# Side-chain changes in a minibinder against UPF0434 protein F4110_06220

The binder covered a surface of the bacterial UPF0434 protein F4110_06220 formed by its N-terminal helix and neighboring loops, where hydrophobic side chains lay among charged ones. Nothing was measured in the laboratory: all structures were computed, and each effect was judged from the modelled interface.

Target sequence: MTLEARLLEILACPSDKGPLLYFPDEGGLYNPRLRLLYRVEDGIPVMLLDEAVPVDDPEHERLLAKAEADGVGPTFEADRAGGPES

Starting binder: SKKKKRELLKLLFRELISQGHNADAMKETFKKYKKIILKDDDDDDDDEDVRIILQLLERIVDRNAEKIKKKQQ

In silico complex, binder last:
């Protein structure tokens, strides 16, 4: 089950309130800053810090590479406006 | 008005996740914001997106509040 796209920009990390990377095939919402993975169960994200799964360095690098390969960007732009480089 | 409702939805979610330790507070917060967002203000923003997002947020609240309560038993 996948998340509704309209929901993605509403969601934020419970810890730092920042944007997440959504991996539908992995069933997770990933915070690459704190390296915390939040599970999506039956299309419902579990947005509780106590339920977050810590991610080690090799898995972090894998998820970043996967985001690049799959075209996954942050669920919203935090304080960063669109830059000239596109 | 749709810009206002979108900001309220974002604010609602940030409040909900700040309450990840109190299932009752999470549910009360959702009820309060839902009333505000769906107030009898029919200003022609029949934005189905808002209604859909609220339905999804309610499912999130119900599931997440349930997990909080199970951990506290």
């Amino acid at each position: 089950m996948t998340l509704e796209a309209r929901l993605l920009e509403i969601l934020a990390c419970p810890s730092d309130k920042g944007p997440l990377l959504y991996f539908p095939d992995e069933g997770g919402l990933y915070n690459p800053r704190l390296r915390l993975l939040y599970r999506v169960e039956d299309g419902i994200p579990v947005m509780l810090l106590d339920e977050a799964v810590p991610v080690d360095d090799p898995e972090h690098e894998r998820l970043l590479a996967k985001a690049e390969a799959d075209g996954v960007g942050p669920t919203f732009e935090a304080d960063r406006a669109g830059g000239p480089e596109s | 008005s749709k810009k206002k409702k979108r900001e309220l939805l974002k604010l609602l979610f940030r409040e909900l996740i700040s309450q990840g330790h109190n299932a009752d507070a999470m549910k009360e917060t959702f009820k309060k914001y839902k009333k505000i967002i769906l107030k009898d203000d029919d200003d022609d923003d029949d934005d189905e997106d808002v209604r859909i997002i609220l339905q999804l947020l309610e499912r999130i609240v119900d599931r997440n509040a349930e997990k909080i309560k199970k951990k506290q038993q």

The 73-residue binder met the target with its first and third helices. Each mutant was made from, and compared with, the parent sequence, meaning the best design up to that point. Residues belong to the binder unless assigned to the target.

## Phenylalanine in place of Lys2, arginine in place of Lys71

Lys2 had no stable contact, while Lys71 formed a salt bridge with target Glu51. The mutant showed a predicted gain and became the parent sequence. Phe2 lay against target Arg6, and Arg71 kept the bridge while hydrogen-bonding to the backbone of target Asp50. Either addition could have helped.

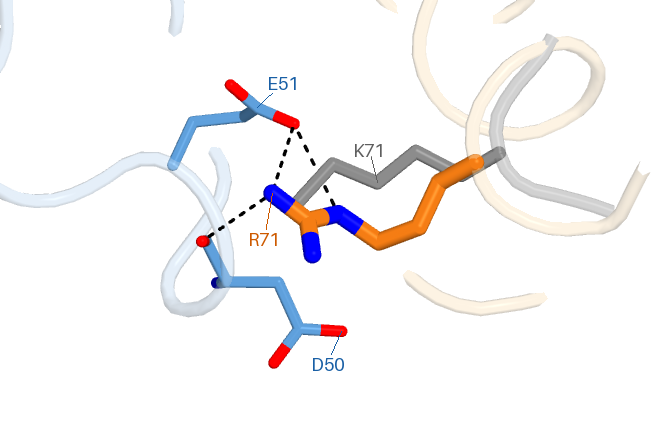
Arginine in place of Lys71 beside target Asp50 and Glu51, with the old side chain gray, the new one orange and target residues blue. Dashes in these pictures mark polar contacts in a single prediction; the text follows the consensus of the predictions, so the two can differ.

## Aspartate in place of Ser18, leucine in place of Ile53, lysine in place of Arg63

Ser18 lacked a partner, Ile53 touched target Arg6 and Leu7, and Arg63 bridged target Glu41 and Asp42. Predicted affinity was essentially unchanged. Asp18 paired with target Lys17 and Leu53 reached target Ile10. Lys63 kept both bridges but lost a hydrogen bond to the target Glu41 backbone, so opposing effects may have cancelled.

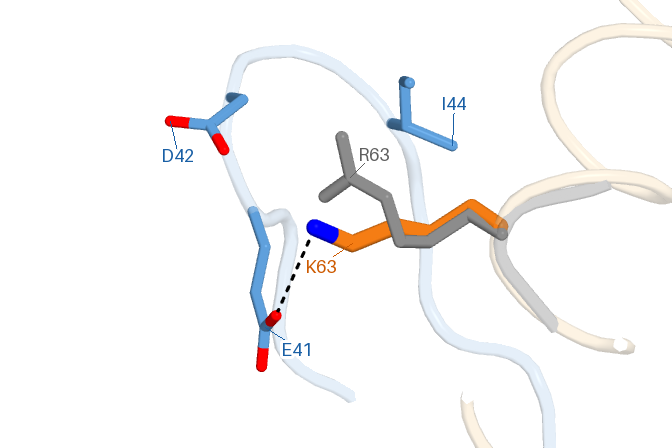
Lysine in place of Arg63, with target Glu41, Asp42 and Ile44.

## Phenylalanine in place of Met26, proline in place of Arg59, glutamine in place of Ile68

Met26 grazed target Leu48, Ile68 packed against it, and Arg59 rested on target Ile44. A large predicted loss followed. All three contacts faded, and Phe13 slipped from target Ile10 and Ala12. Proline, lacking a backbone NH, may have distorted the third helix.

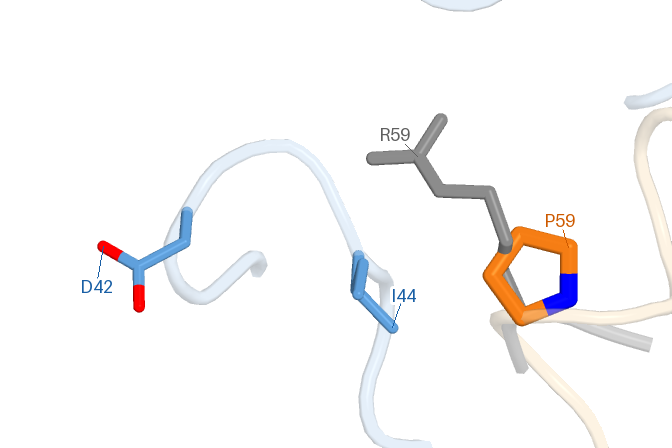
Proline in place of Arg59, with target Asp42 and Ile44.

## Alanine in place of Leu9, isoleucine in place of Phe13, glutamate in place of Asp49

Leu9 touched target Ile10, Phe13 spanned target Ile10, Leu11, Ala12 and Met47, and Asp49 paired with target Arg6. The changes were expected to reduce affinity sharply. Ala9 made no contact, Ile13 missed target Ala12 and Met47, and Glu49 lost the bridge. The smaller side chains probably left the hydrophobic patch underfilled.

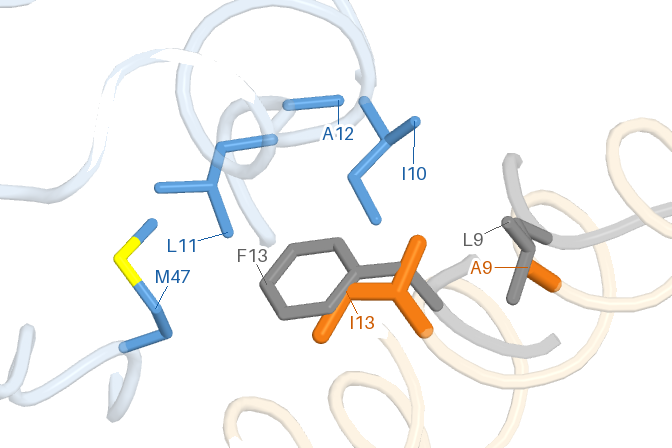
Isoleucine in place of Phe13 and alanine in place of Leu9, with target Ile10, Leu11, Ala12 and Met47.

## Methionine in place of Arg6, aspartate in place of Ser18, leucine in place of Ile53

Arg6 paired with target Glu9, Ser18 was free, and Ile53 contacted target Arg6 and Leu7. This combination was expected to enhance affinity and became the parent sequence. Met6 packed against target Ile10, Asp18 bridged to target Lys17, and Leu53 extended to target Leu3 and Ile10. Broader hydrophobic coverage plausibly outweighed the lost salt bridge.

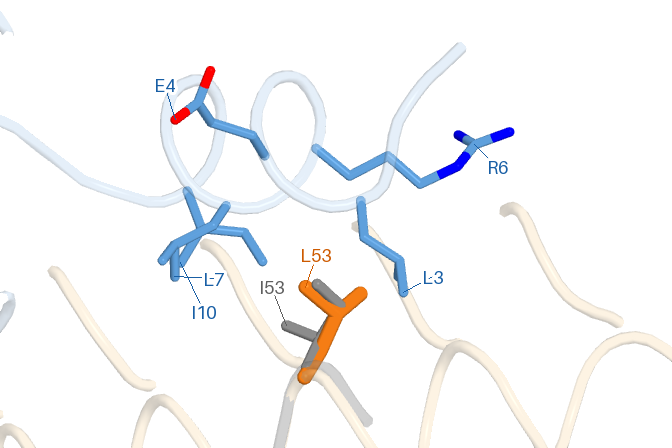
Leucine in place of Ile53, with target Leu3, Arg6, Leu7 and Ile10.

## Lysine in place of Ile52 and Arg71

Ile52 touched target Leu3, and Arg71 engaged target Asp50 and Glu51. The predicted effect was negligible. Lys52 still reached target Leu3, and Lys71 retained the hydrogen bond and salt bridge, suggesting that either basic residue served there.

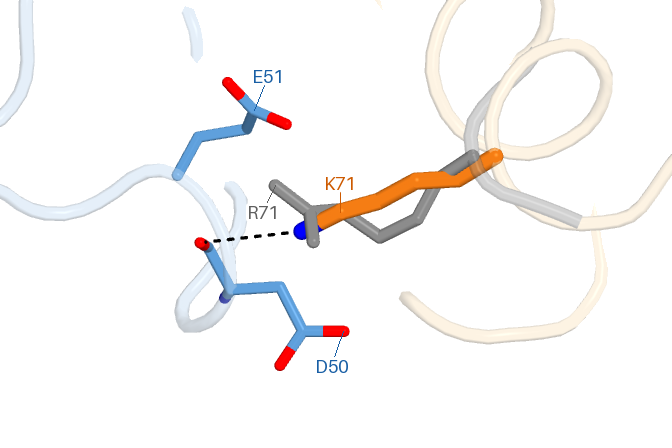
Lysine in place of Arg71, with target Asp50 and Glu51.

## Tyrosine in place of Arg14, lysine in place of Arg59

Arg14 hydrogen-bonded to the target Ile10 backbone and touched target Lys17, while Arg59 now only skimmed target Ile44. Modelled affinity held steady. Tyr14 lay on target Ala12 and Lys17, and Lys59 stayed peripheral. New bonds from Lys10 to the target backbone perhaps replaced the lost one.

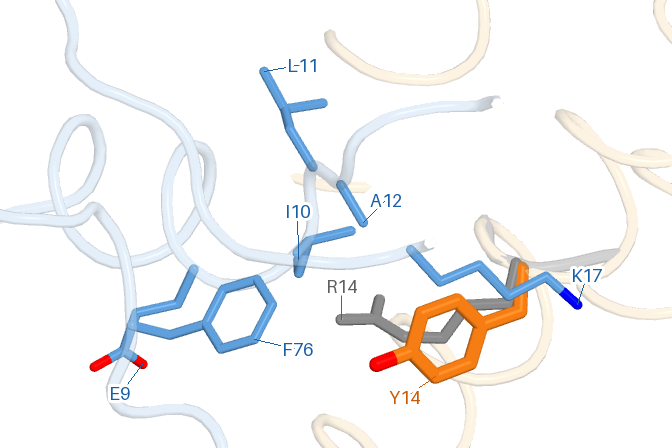
Tyrosine in place of Arg14, with target Ile10, Ala12 and Lys17.

## Asparagine in place of Asp24, arginine in place of Lys35, lysine in place of Ile52

Of these residues, only Ile52 touched the target, at its Leu3. No real difference was predicted. Asn24 and Arg35, on the second helix, stayed off the interface, and Lys52 preserved the contact, presumably through its aliphatic stem.

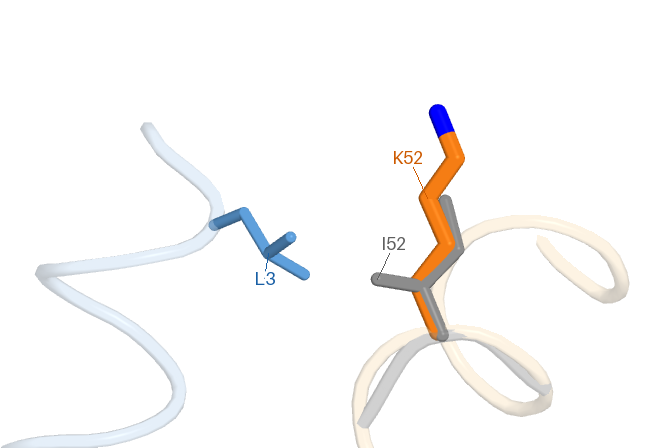
Lysine in place of Ile52, with target Leu3.

## Lysine in place of Phe2, isoleucine in place of Leu53

Phe2 covered target Arg6, and Leu53 touched target Leu3, Arg6, Leu7 and Ile10. Restoring the starting residues gave a predicted loss. Lys2 found no partner, and Ile53 lost target Leu3 and Leu7. Reduced packing along the target helix was the likely cause.

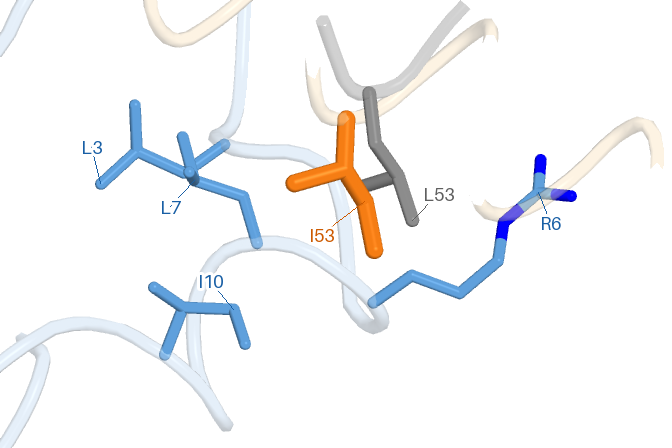
Isoleucine in place of Leu53, with target Leu3, Arg6, Leu7 and Ile10.

## Lysine in place of Leu9, serine in place of Arg71

Leu9 rested on target Ile10, and Arg71 held target Asp50 and Glu51. Predicted affinity fell steeply. Lys9 scarcely reached target Ile10, Met6 lost it too, and the short, uncharged Ser71 contacted nothing. Both ends of the interface appeared to suffer.

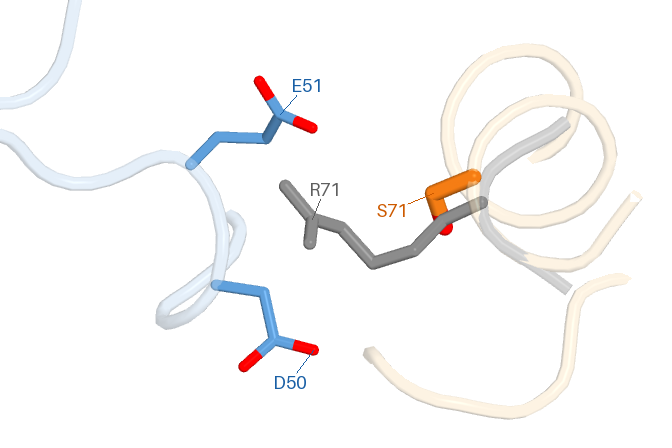
Serine in place of Arg71, with target Asp50 and Glu51.

## Phenylalanine in place of Ile17 and Arg59, lysine in place of Arg71

Ile17 sat against target Ala12, Pro14 and Lys17, Arg59 brushed target Ile44, and Arg71 engaged target Asp50 and Glu51. The result was a predicted loss. Phe59 remained marginal and Lys71 bridged both acids, but Phe17 shifted to target Met47 and Leu48. Its ring was probably too bulky for the original site.

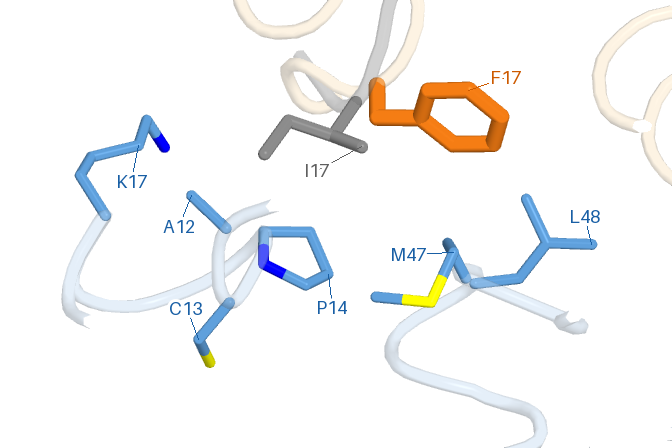
Phenylalanine in place of Ile17, with target Ala12, Pro14, Lys17, Met47 and Leu48.

## Valine in place of Asn64, tryptophan in place of Lys67

Asn64 hydrogen-bonded to the backbone of target Pro45 and Met47, while Lys67 bridged target Glu41 and touched target Val46 and Glu51. The pair was expected to reduce affinity greatly. Trp67 moved onto target Leu48, Asp50 and Glu51, and Val64 kept only target Leu48. Valine's side chain cannot hydrogen-bond, which likely left the target backbone unsatisfied.

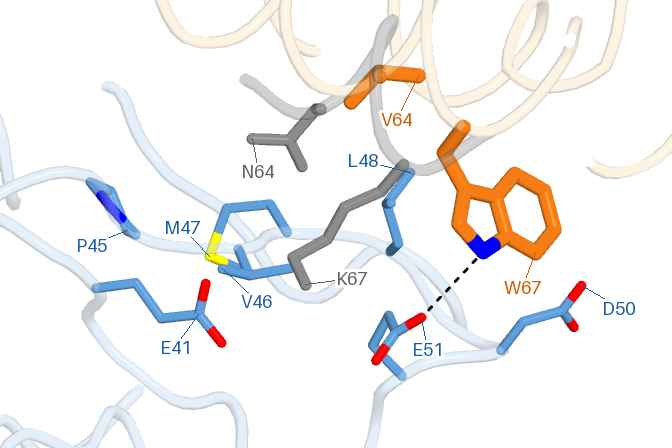
Tryptophan in place of Lys67 and valine in place of Asn64, with target Glu41, Pro45, Met47, Leu48 and Glu51.

## Lysine in place of Phe2, serine in place of Asp18, isoleucine in place of Leu53

Phe2 and Leu53 lined the target helix, and Asp18 paired with target Lys17. These reversions produced a predicted loss. Lys2 and Ser18 made no stable contacts, and Ile53 again missed target Leu3 and Leu7. The outcome resembled that of the double reversion, suggesting a modest role at most for Asp18.

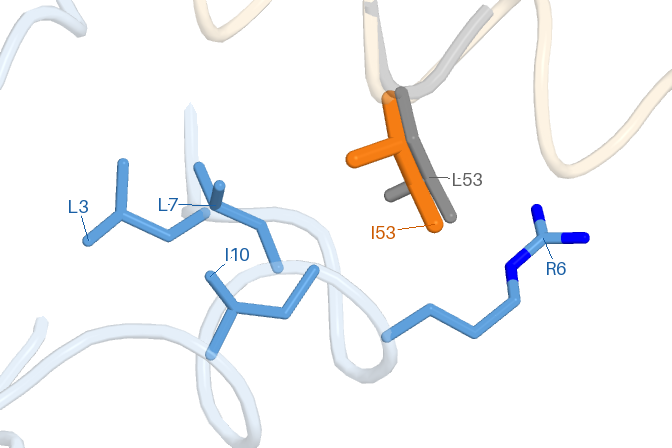
Isoleucine in place of Leu53, with target Leu3, Arg6, Leu7 and Ile10.

## Serine in place of Asp49, tyrosine in place of Leu53, valine in place of Asn64

Asp49 touched target Leu3, Leu53 lined the target helix, and Asn64 bonded to the target backbone. The predicted loss was severe. Ser49 disengaged, Tyr53 only grazed target Arg6, and Val64 again forfeited the hydrogen bonds. Tyrosine may have been too large to fit between the helices.

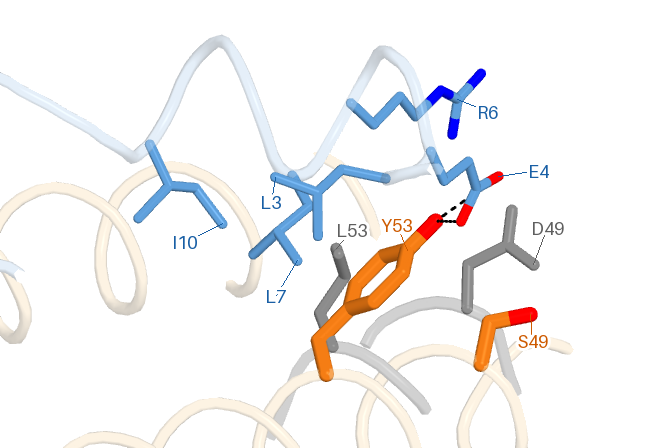
Tyrosine in place of Leu53 and serine in place of Asp49, with target Leu3, Arg6, Leu7 and Ile10.

## Threonine in place of Lys10, leucine in place of Phe13, aspartate in place of Arg14

All three original residues contacted target Ile10, with Phe13 also covering target Leu11, Ala12 and Met47. Modelled affinity dropped substantially. Asp14 gained a bridge to target Lys17 but lost the backbone bond, and Thr10, Met6 and Leu9 withdrew from target Ile10. Leu13, like isoleucine earlier, missed target Ala12 and Met47, suggesting that the ring's reach mattered.

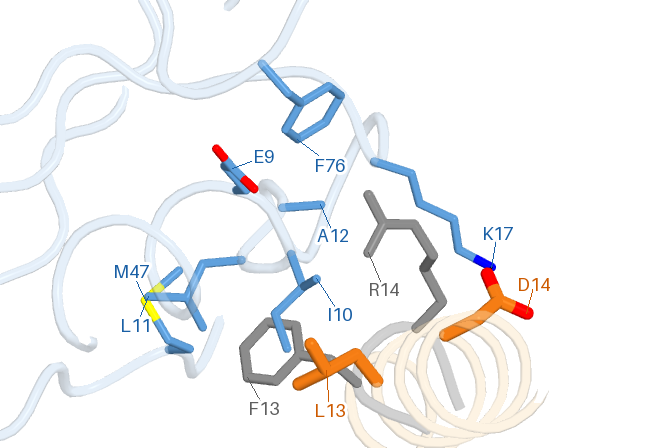
Leucine in place of Phe13 and aspartate in place of Arg14, with target Ile10, Ala12, Lys17 and Met47.

## Leucine in place of Lys67, lysine in place of Arg71

Lys67 bridged target Glu41, and Arg71 engaged target Asp50 and Glu51. The mutant was predicted to bind about as well as the parent sequence. Leu67 touched only target Val46, and Lys71 kept only its bridge to target Glu51. The lost polar contacts were apparently dispensable.

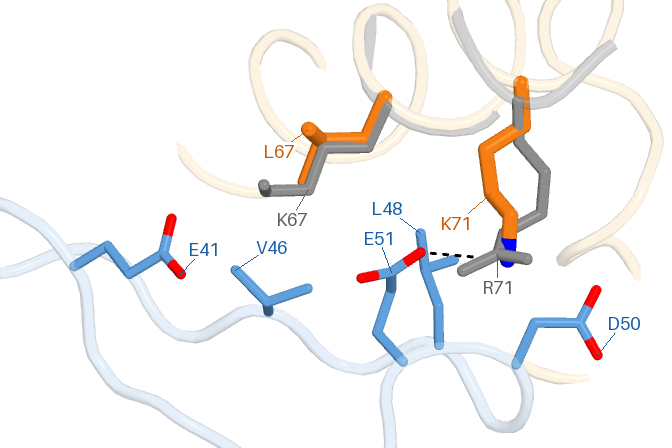
Leucine in place of Lys67 and lysine in place of Arg71, with target Glu41, Val46, Asp50 and Glu51.

## Tyrosine in place of Lys10, glutamine in place of Lys67

Lys10 lay on target Ile10, and Lys67 paired with target Glu41. Neither gain nor loss was predicted. Tyr10 kept the packing and hydrogen-bonded to target Glu9, while Gln67 touched target Leu48 and Glu51. The salt bridge at position 67 again seemed unnecessary.

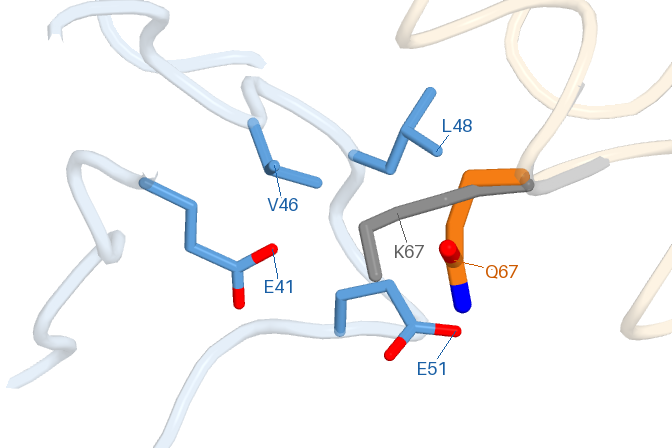
Glutamine in place of Lys67, with target Glu41, Val46, Leu48 and Glu51.

## The best design and the target's preferences

The best design carried Phe2, Met6, Asp18, Leu53 and Arg71. Its interface was modelled with confidence and represented a predicted gain over the start.

Final binder: SFKKKMELLKLLFRELIDQGHNADAMKETFKKYKKIILKDDDDDDDDEDVRILLQLLERIVDRNAEKIKKRQQ

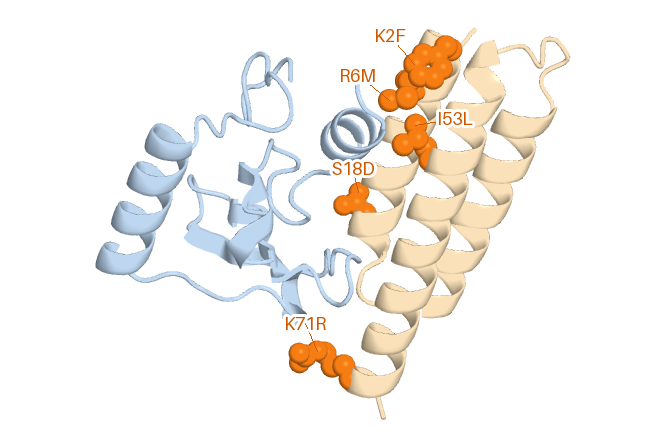
The final complex, with the target pale blue, the binder pale orange and side chains that differ from the start as orange spheres.

Because changes came in groups, individual roles remained inferences. The predictions favored hydrophobic coverage of the target helix: Phe2 over target Arg6, Met6 and Leu9 on target Ile10, and Leu53 across target Leu3, Arg6, Leu7 and Ile10. Along the target loops, they favored aromatic Phe13 reaching target Ala12 and Met47, compact Ile17 near target Pro14, the Asn64 amide bonding to the backbone of target Pro45 and Met47, and arginine or lysine at position 71 facing target Glu51.

Positions 10, 14, 52 and 67 accepted some quite different side chains. The predictions disfavored mutants with small or charged residues at position 9, aliphatic ones at 13, aromatic ones at 17 or 53, valine at 64, serine at 71, or proline within the third helix.